A tryptophan on one helix of the target, a phage capsid protein from Alphaproteobacteria, lay at the heart of a site that also took in a neighbouring strand and its adjoining loops. The binder was a nanobody (VHH) of 113 residues. All structures and changes in binding described here came from computation, not from experiment.

Target sequence: MTVGHYASAVTSSAVMELLKPFDPRIVGTLPLGIAVPGSDIDIVCHALDPNAFAEIVWTHYQSADDFVLYRWAKGTRPAIARFVWDGWPFELFGDLRPVDLQQGWIHFEVERRLLALDDGRLRRAVGRLRADGLKTEPAFAAVLGISGDPYRGLLELAAETDAALRARLVACGLG

Starting nanobody: DVQLVESGGGLVQPGGSLRLSCAASESIFSDSAMAWYRQGPGEQRELVAVIFSSGYAKYADSVKGRFTISRDNAKNMVYLLMSNLRPEDTAVYYCNRGNRDPWGQGTQVTVSS

Folding the sequences together gives this model.
Amino acid sequence: MTVGHYASAVTSSAVMELLKPFDPRIVGTLPLGIAVPGSDIDIVCHALDPNAFAEIVWTHYQSADDFVLYRWAKGTRPAIARFVWDGWPFELFGDLRPVDLQQGWIHFEVERRLLALDDGRLRRAVGRLRADGLKTEPAFAAVLGISGDPYRGLLELAAETDAALRARLVACGLG
Amino acid sequence: DVQLVESGGGLVQPGGSLRLSCAASESIFSDSAMAWYRQGPGEQRELVAVIFSSGYAKYADSVKGRFTISRDNAKNMVYLLMSNLRPEDTAVYYCNRGNRDPWGQGTQVTVSS
Repeated sequence: MTVGHYASAVTSSAVMELLKPFDPRIVGTLPLGIAVPGSDIDIVCHALDPNAFAEIVWTHYQSADDFVLYRWAKGTRPAIARFVWDGWPFELFGDLRPVDLQQGWIHFEVERRLLALDDGRLRRAVGRLRADGLKTEPAFAAVLGISGDPYRGLLELAAETDAALRARLVACGLG
Repeated sequence: DVQLVESGGGLVQPGGSLRLSCAASESIFSDSAMAWYRQGPGEQRELVAVIFSSGYAKYADSVKGRFTISRDNAKNMVYLLMSNLRPEDTAVYYCNRGNRDPWGQGTQVTVSS
């Protein structure tokens, strides 16, 4: 299967327009520019009314390849849809919390800030670990020398200023 | 993957009733939206009813007031109770998690005077 740029699939699916009432934001490795083959188009949403979210998603995507729509069993029980559109795997994530409070958004934002401060060395090091099969947050944590749970570690970095983040890059020989 | 098996179809006179069953092979069924579709002779497959994990259900206009979708999560079953059946309800009925591959064999409903 030949796959085009992910932005054309976002446009052809109309997902950002259809989900506009739910503050949809594209996250993950594709907008960061660190995707590997098979990377998903991840969209996080604020779904205060999960039935309204589920109904819109079902109505418009039930005929897409590999479509499923379910609720996660734990926590806030977010609504999740997965499907394939124009050869791209999509994951739609609808949580009752505003997007700014969602871990997926917070991780994306700190990763984006780090990559914006980077002269290319962080990107290459993360890229090597990603090519070796590490997930994104573990890869960032490993390159930055963050011990313990990488997901919590990156959440804690999100509270730091850009100056503090830059100092961390310099300390790791990346800056 | 979840295996879905449809049953309960048959031949019935106009005005009659049938209850279709959809058995799932795995217990993750209770968290997923489930639907019945039907395909009449020479027609495209169409949505009949959907039931979401919350129990909220929606129906095609052509079956509202006559059909009821329900679920029994403890048994991994989805049902379609069809009442006041009409010849135009004649179709193979399928259950699925969306209008997408793969499909089961379905169950034939024939409404004929």

Residues are numbered sequentially along each chain, not by an antibody scheme. In the starting model, the nanobody's Ala33, Ala35, Val50 and Phe52 surrounded the target's Trp58. In CDR1, Asp31 and Ala33 formed backbone hydrogen bonds with target strand residues Arg71 and Leu69, respectively, and Asp31 made a salt bridge to Arg77. CDR2 faced the target helix at Asn51, Ala54 and Glu55, while CDR3 followed the stretch from Gln62 to Val68. Each trial was built on the working design, the most favorable sequence up to that point.

## Trial 1: D31Y

Against the starting design, D31Y was predicted to leave the nanobody a poorer binder. Asp31 had held the target's Arg71 and Arg77, whereas Tyr31 lay against Tyr70 and bonded to the backbone of Leu69. The nanobody's Ala33 lost its own hold on Leu69, suggesting that CDR1 had slipped along the strand. New hydrogen bonds from CDR3 to the target's Trp58 and Ser63 apparently did not compensate, and the mutation was dropped.

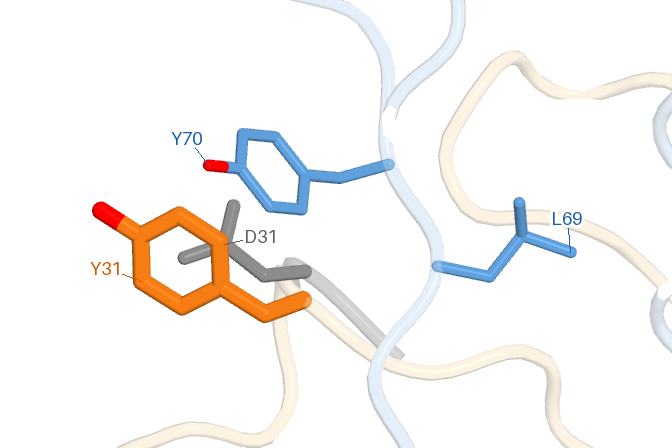
D31Y near the target's Leu69 and Tyr70, with the old binder laid onto the new pose, the old side chain gray, the new one orange and target residues blue. Throughout, dashed lines are the polar contacts of just the one model drawn; the description keeps to bonds found in a majority of the models.

## Trial 2: D31W+A35I

With D31W+A35I installed, the nanobody was expected to bind far more weakly, and neither mutation was kept. No reliable complex was obtained. Tryptophan removed the charge that had paired with the target's Arg77, and isoleucine added bulk where Ala35 already touched its Trp58. Crowding at either position was plausible, but the effects could not be separated.

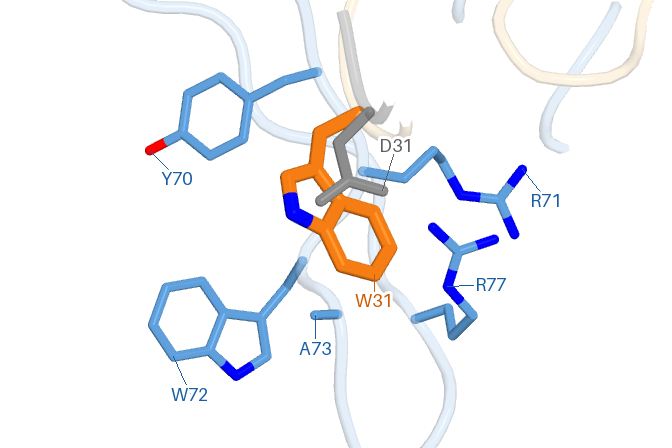
D31W near target residues Tyr70, Arg71, Trp72, Ala73 and Arg77, with the variant laid onto the earlier design's pose.

## Trial 3: S32W

The computed affinity of the S32W variant was about the same as that of the working design. Ser32 in CDR1 had only grazed the target's Leu69 and Tyr70, while the larger indole rested against Val68 and Tyr70. In CDR2, however, Phe52 lost touch with the target's Ala54, and Lys58 lost its salt bridge to Glu55. The gain on the strand may have been offset on the helix, so Ser32 stayed.

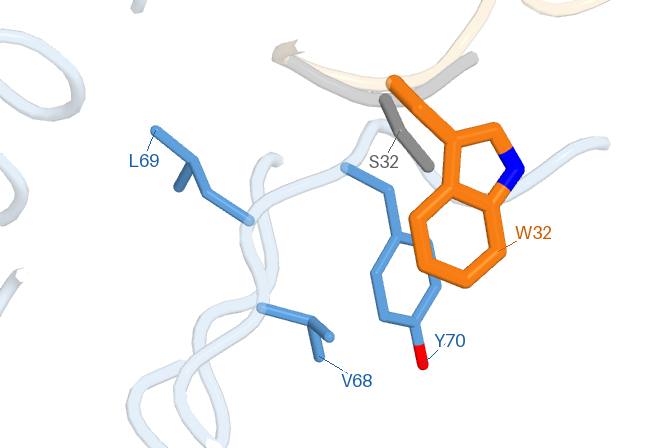
S32W beside the target's Val68, Leu69 and Tyr70.

## Trial 4: S32F+F52N

S32F+F52N was predicted to make a much poorer binder and was discarded. The variant could not be placed on the target with confidence. Phe52 had covered the target's Ala54, Trp58 and Leu69, a nonpolar patch ill suited to a small amide. Since position 32 had just accommodated tryptophan, F52N was the likelier cause, though it was not tested alone.

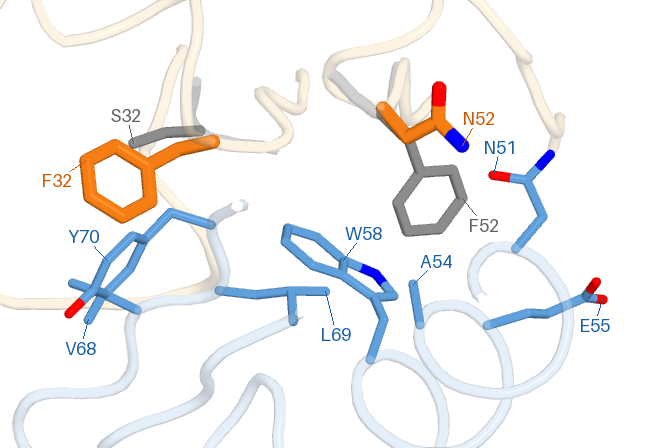
S32F+F52N laid onto the earlier design's pose, with target residues including Ala54, Trp58, Leu69 and Tyr70.

## Trial 5: D31G

With D31G in place, the modelled binder proved far inferior. Gly31 kept neither the backbone bond to the target's Arg71 nor the salt bridge to Arg77, and merely brushed Val68 and Leu69. The nanobody's Ala33 again let go of Leu69, and its Arg97 left Val68. Glycine's flexibility may have loosened the loop conformation that paired with the strand. Asp31 was retained.

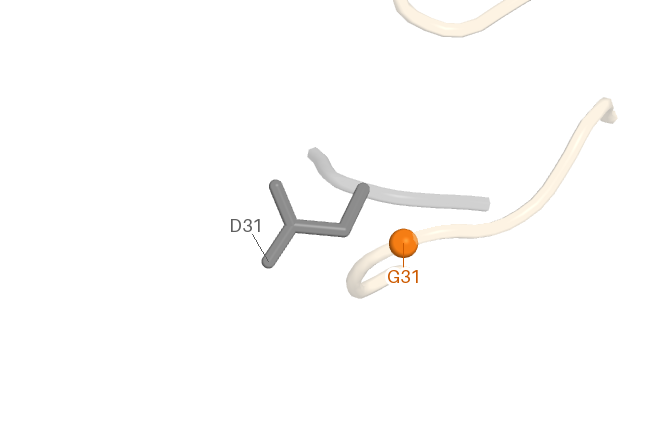
D31G, with the old binder laid onto the new pose and no target residue close enough to be drawn.

## Trial 6: S32G+R97K

Predicted affinity for the S32G+R97K variant was far below that of the working design, and the pair was rejected. No dependable model of the complex emerged. Ser32 had made little contact, while Arg97 in CDR3 had leaned on the target's Val68. Lysine preserved the charge but not the flat guanidinium group, and glycine may have made CDR1 more mobile; either could have contributed.

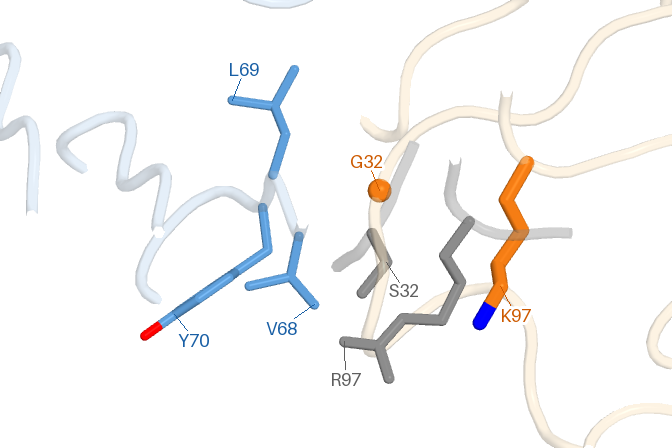
S32G+R97K with the target's Val68, Leu69 and Tyr70.

## Trial 7: N99R

Against the working design, N99R was predicted to yield a better binder, and it was carried forward. Asn99 in CDR3 had hydrogen-bonded to the target's Gln62 and Ser63. Arg99 still lay against Ser63, but its backbone now bonded to that of Phe67, as did the backbone of the neighbouring Arg100. This pairing seemed to outweigh the lost bonds and the loss of Arg97's contact with the target's Val68 and Arg100's with Asp66. The long, positive side chain may also have suited this acidic loop, although no salt bridge appeared.

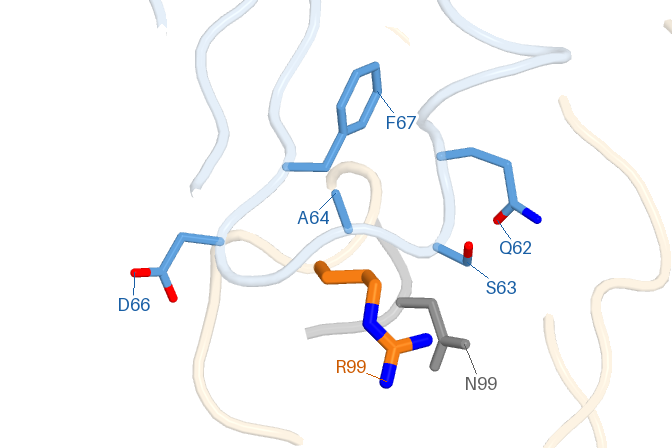
N99R along target residues Gln62, Ser63, Ala64, Asp66 and Phe67, with the old binder laid onto the new pose.

## Trial 8: S53W

With S53W added, the nanobody emerged as a superior binder in the predictions, and the mutation joined N99R in the working design. Ser53 in CDR2 had scarcely reached the target's Arg71. Trp53 settled against Ala54, Leu69, Tyr70, Arg71 and Ala79 and hydrogen-bonded to Asn51. The indole apparently filled vacant space between helix and strands, burying nonpolar surface while offering an NH group to a polar partner. No other contact was lost.

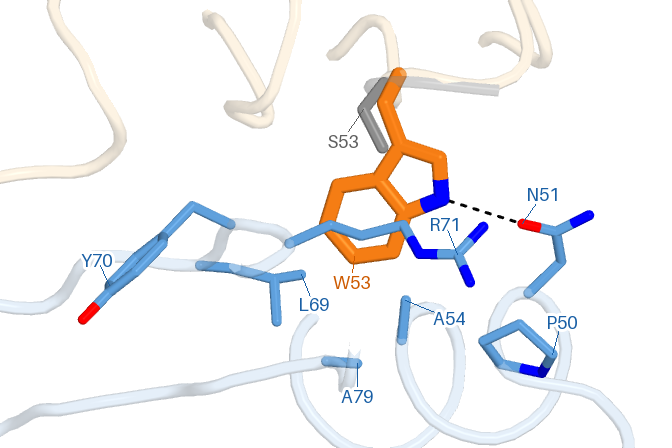
S53W among target residues Pro50, Asn51, Ala54, Leu69, Tyr70, Arg71 and Ala79.

## Trial 9: Y56N+D101P

The Y56N+D101P variant had a higher computed affinity than the working design, and both mutations were adopted. Tyr56 in CDR2 had by then been resting against the target's Glu55, and Asn56 formed a hydrogen bond to it instead. In CDR3, Asp101 had had no stable partner, and Pro101 only skimmed the target's Asp66. The nanobody's Arg97 regained Val68, while its Lys58 lost a hydrogen bond to Thr59. Proline may have stiffened the loop or relieved repulsion from Asp66, but neither mutation could be credited separately.

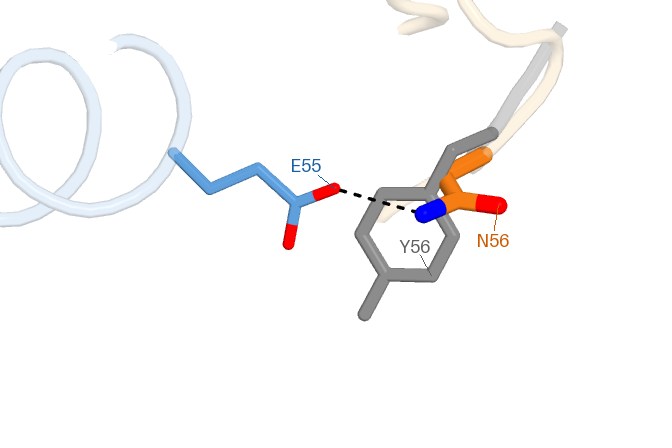
Y56N beside the target's Glu55.

## Trial 10: D31F

D31F was predicted to leave binding essentially unchanged and was not adopted. Phe31 gave up the salt bridge to the target's Arg77 but touched Ala73 and kept the backbone bond to Arg71. An aromatic ring was therefore tolerable here. Tyrosine had been tried before the intervening mutations, so its different outcome could have reflected that background rather than its hydroxyl group.

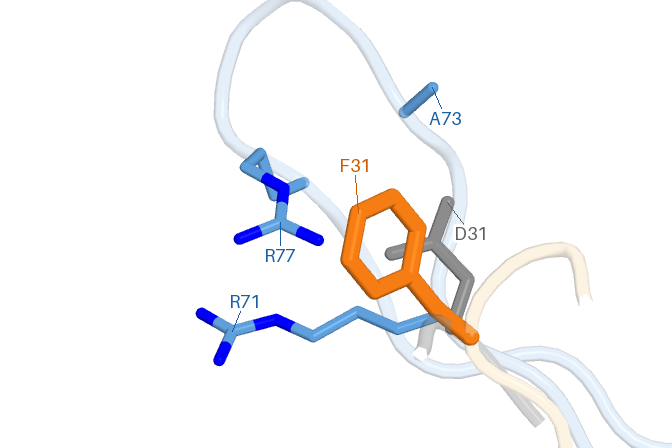
D31F near the target's Arg71, Ala73 and Arg77.

## Trial 11: F52S

With F52S installed, the nanobody was predicted to be a far inferior binder, and Phe52 was kept. Its ring had spanned the target's Glu55, Trp58 and Leu69, and without it no credible pose was found. This single mutation isolated the importance of position 52: serine was presumably too small and polar to cover that surface.

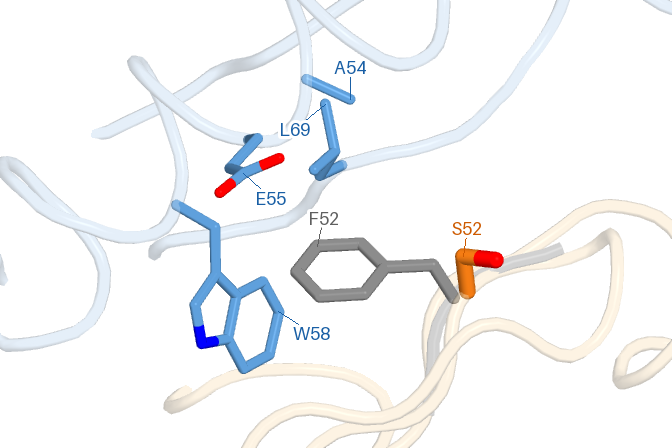
F52S with target residues Ala54, Glu55, Trp58 and Leu69.

## Trial 12: F52G+W53F

The expected affinity of the F52G+W53F variant was much lower than that of the working design, and it was set aside. Its placement on the target was uncertain. Glycine removed the ring next to the target's Trp58, and phenylalanine at 53 lacked the indole NH suited to Asn51. In light of F52S, the first change could have sufficed, so little was learned about the second.

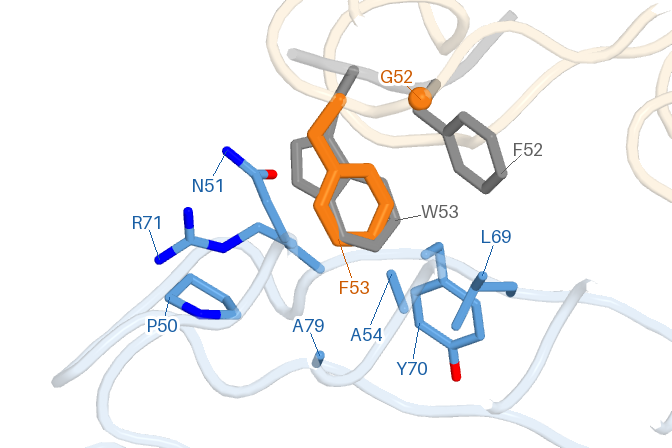
F52G+W53F with target residues including Asn51, Ala54, Leu69, Tyr70, Arg71 and Ala79.

## Trial 13: G98L+R99Y

Relative to the working design, G98L+R99Y was predicted to give a far poorer binder and was not retained. The modelling produced no trustworthy complex. Gly98 had sat just within reach of the target's Trp58 and Phe67, and Arg99 had bonded to the backbones of Gln62 and Phe67. Leucine may have lacked room or distorted the loop, and tyrosine removed a positive charge, but the individual costs remained unknown.

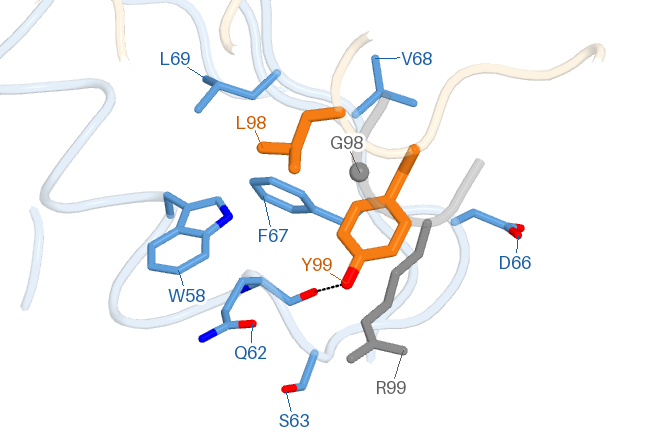
G98L+R99Y with target residues including Trp58, Gln62, Ser63, Asp66 and Phe67.

## Trial 14: D31T

Carrying D31T, the nanobody was modelled as an equivalent binder, and the working design stood. Thr31 preserved the backbone bond to the target's Arg71 and gained nothing in place of the salt bridge to Arg77. That charge pair thus appeared to contribute little in this background.

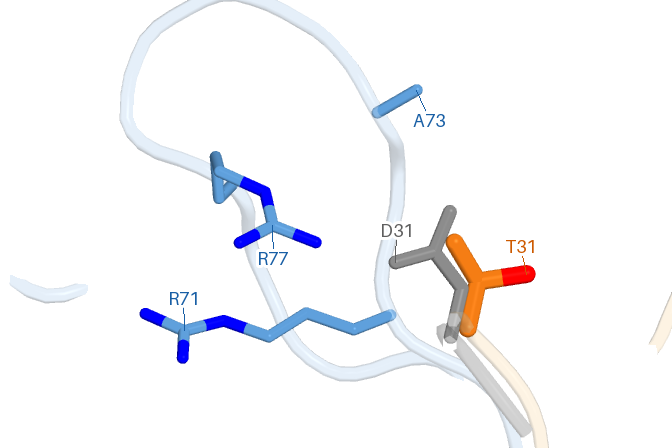
D31T near the target's Arg71, Ala73 and Arg77.

## Trial 15: F52L+R97H

For the F52L+R97H variant, computed affinity fell far below that of the working design, and both mutations were dropped. Leu52 still touched the target's Glu55 but not Trp58 or Leu69, and His97 had only glancing contact with Val68 and Leu69. The nanobody's Lys58 also lay less closely against Glu55. Its Arg99 switched from the target's Gln62 backbone to that of Ser63, and Arg100 met Asp66. Both replacements shortened the side chain, and either may have contributed.

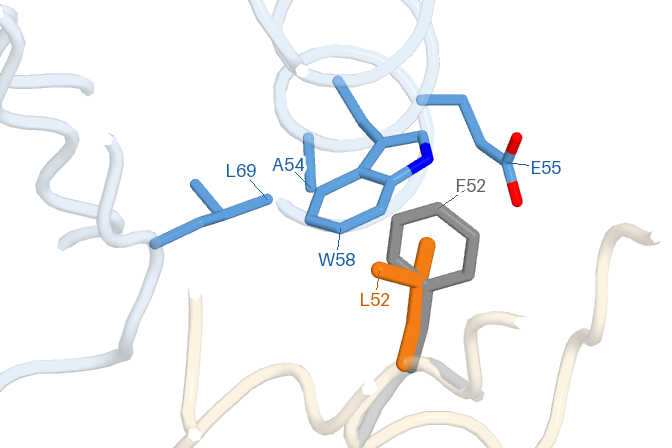
F52L with target residues Ala54, Glu55, Trp58 and Leu69.

## Trial 16: F52I

F52I was predicted to leave the nanobody a much poorer binder and was rejected. Ile52 touched the target's Asn51 instead of Glu55, Trp58 and Leu69. In CDR3, Arg99 exchanged its bond to the target's Gln62 for a salt bridge with Asp65, and Arg100 reached Asp66, without rescuing the design. Hydrophobicity alone seemed insufficient at position 52, where the length and flat face of phenylalanine probably mattered.

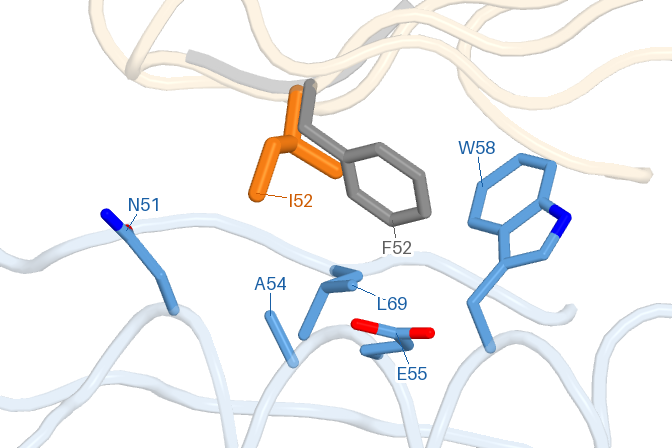
F52I with target residues Asn51, Ala54, Glu55, Trp58 and Leu69.

## Trial 17: A33N

With A33N introduced, the predicted binder was inferior, and alanine was retained. Asn33 still met the target's Trp58 but lost both the nonpolar contact and the backbone bond with Leu69. The nanobody's Phe52 also left Leu69. Its Lys58 eased away from Glu55 and bonded to Thr59, while Arg100 touched Asp66. The larger, polar amide probably fitted this tight, hydrophobic spot poorly and pushed CDR1 off the strand.

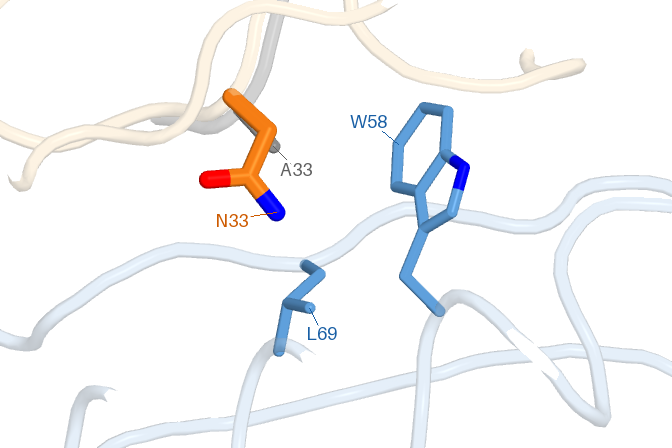
A33N beside the target's Trp58 and Leu69.

## Trial 18: D31A

The predicted affinity of the D31A variant roughly matched that of the working design, which was left as it was. Ala31 lost the salt bridge to the target's Arg77 but maintained the backbone bond to Arg71. Phenylalanine, threonine and alanine had all kept that bond at no evident cost, whereas tyrosine and glycine, in the starting background, had lost it and fared worse. The backbone pairing therefore seemed more important than the charge.

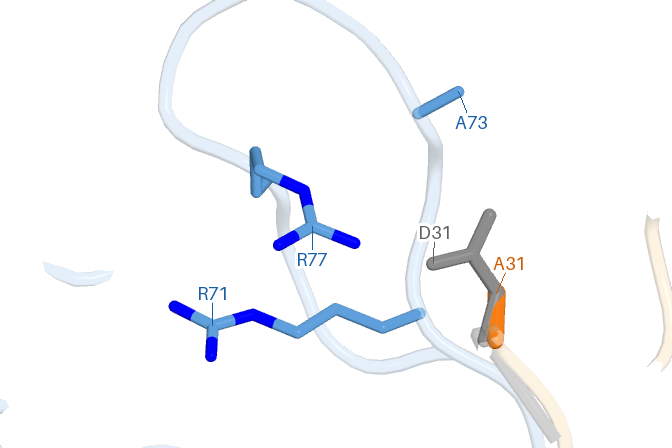
D31A near the target's Arg71, Ala73 and Arg77.

## Final design

The best design overall carried S53W+Y56N+N99R+D101P. It was predicted to bind far better than the starting nanobody, and its interface was modelled with confidence.

Final nanobody: DVQLVESGGGLVQPGGSLRLSCAASESIFSDSAMAWYRQGPGEQRELVAVIFWSGNAKYADSVKGRFTISRDNAKNMVYLLMSNLRPEDTAVYYCNRGRRPPWGQGTQVTVSS

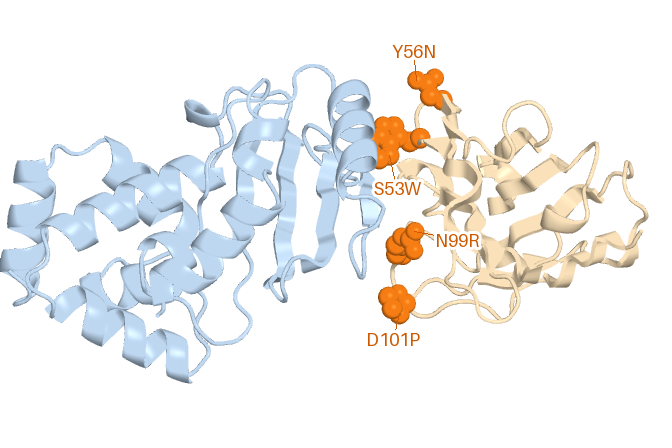
The final complex, with the target pale blue, the binder pale orange and side chains that differ from the start shown as orange spheres.

## What the predictions favored

The predictions favored a close, nonpolar fit around the target's Trp58 and Leu69. The nanobody supplied it through small alanines at 33 and 35, Leu47, Val50 and especially Phe52, whose every replacement came with a large predicted loss. Next to it, Trp53 filled the space between helix and strands and bonded to the target's Asn51. The target's Glu55 was met by a hydrogen bond donor at 56 and a positive charge from the nanobody's Lys58.

Backbone pairing was also favored, joining nanobody positions 31, 33 and 99 to the target's Arg71, Leu69 and Phe67. Position 31 accepted varied side chains provided that its backbone bond survived. In CDR3, arginine was preferred to asparagine at 99, Arg97 and Arg100 lay against the target's Val68, and Pro101 was supported only together with Asn56.

The changes to avoid were small, polar or aliphatic replacements for Phe52, glycine or tyrosine at 31 in the starting background, and asparagine at 33. Added bulk at 35 or 98, glycine at 32 and replacement of Arg97 were suspect, though each was tested only alongside another mutation. New contacts elsewhere did not make up for losing hold of the target's Leu69.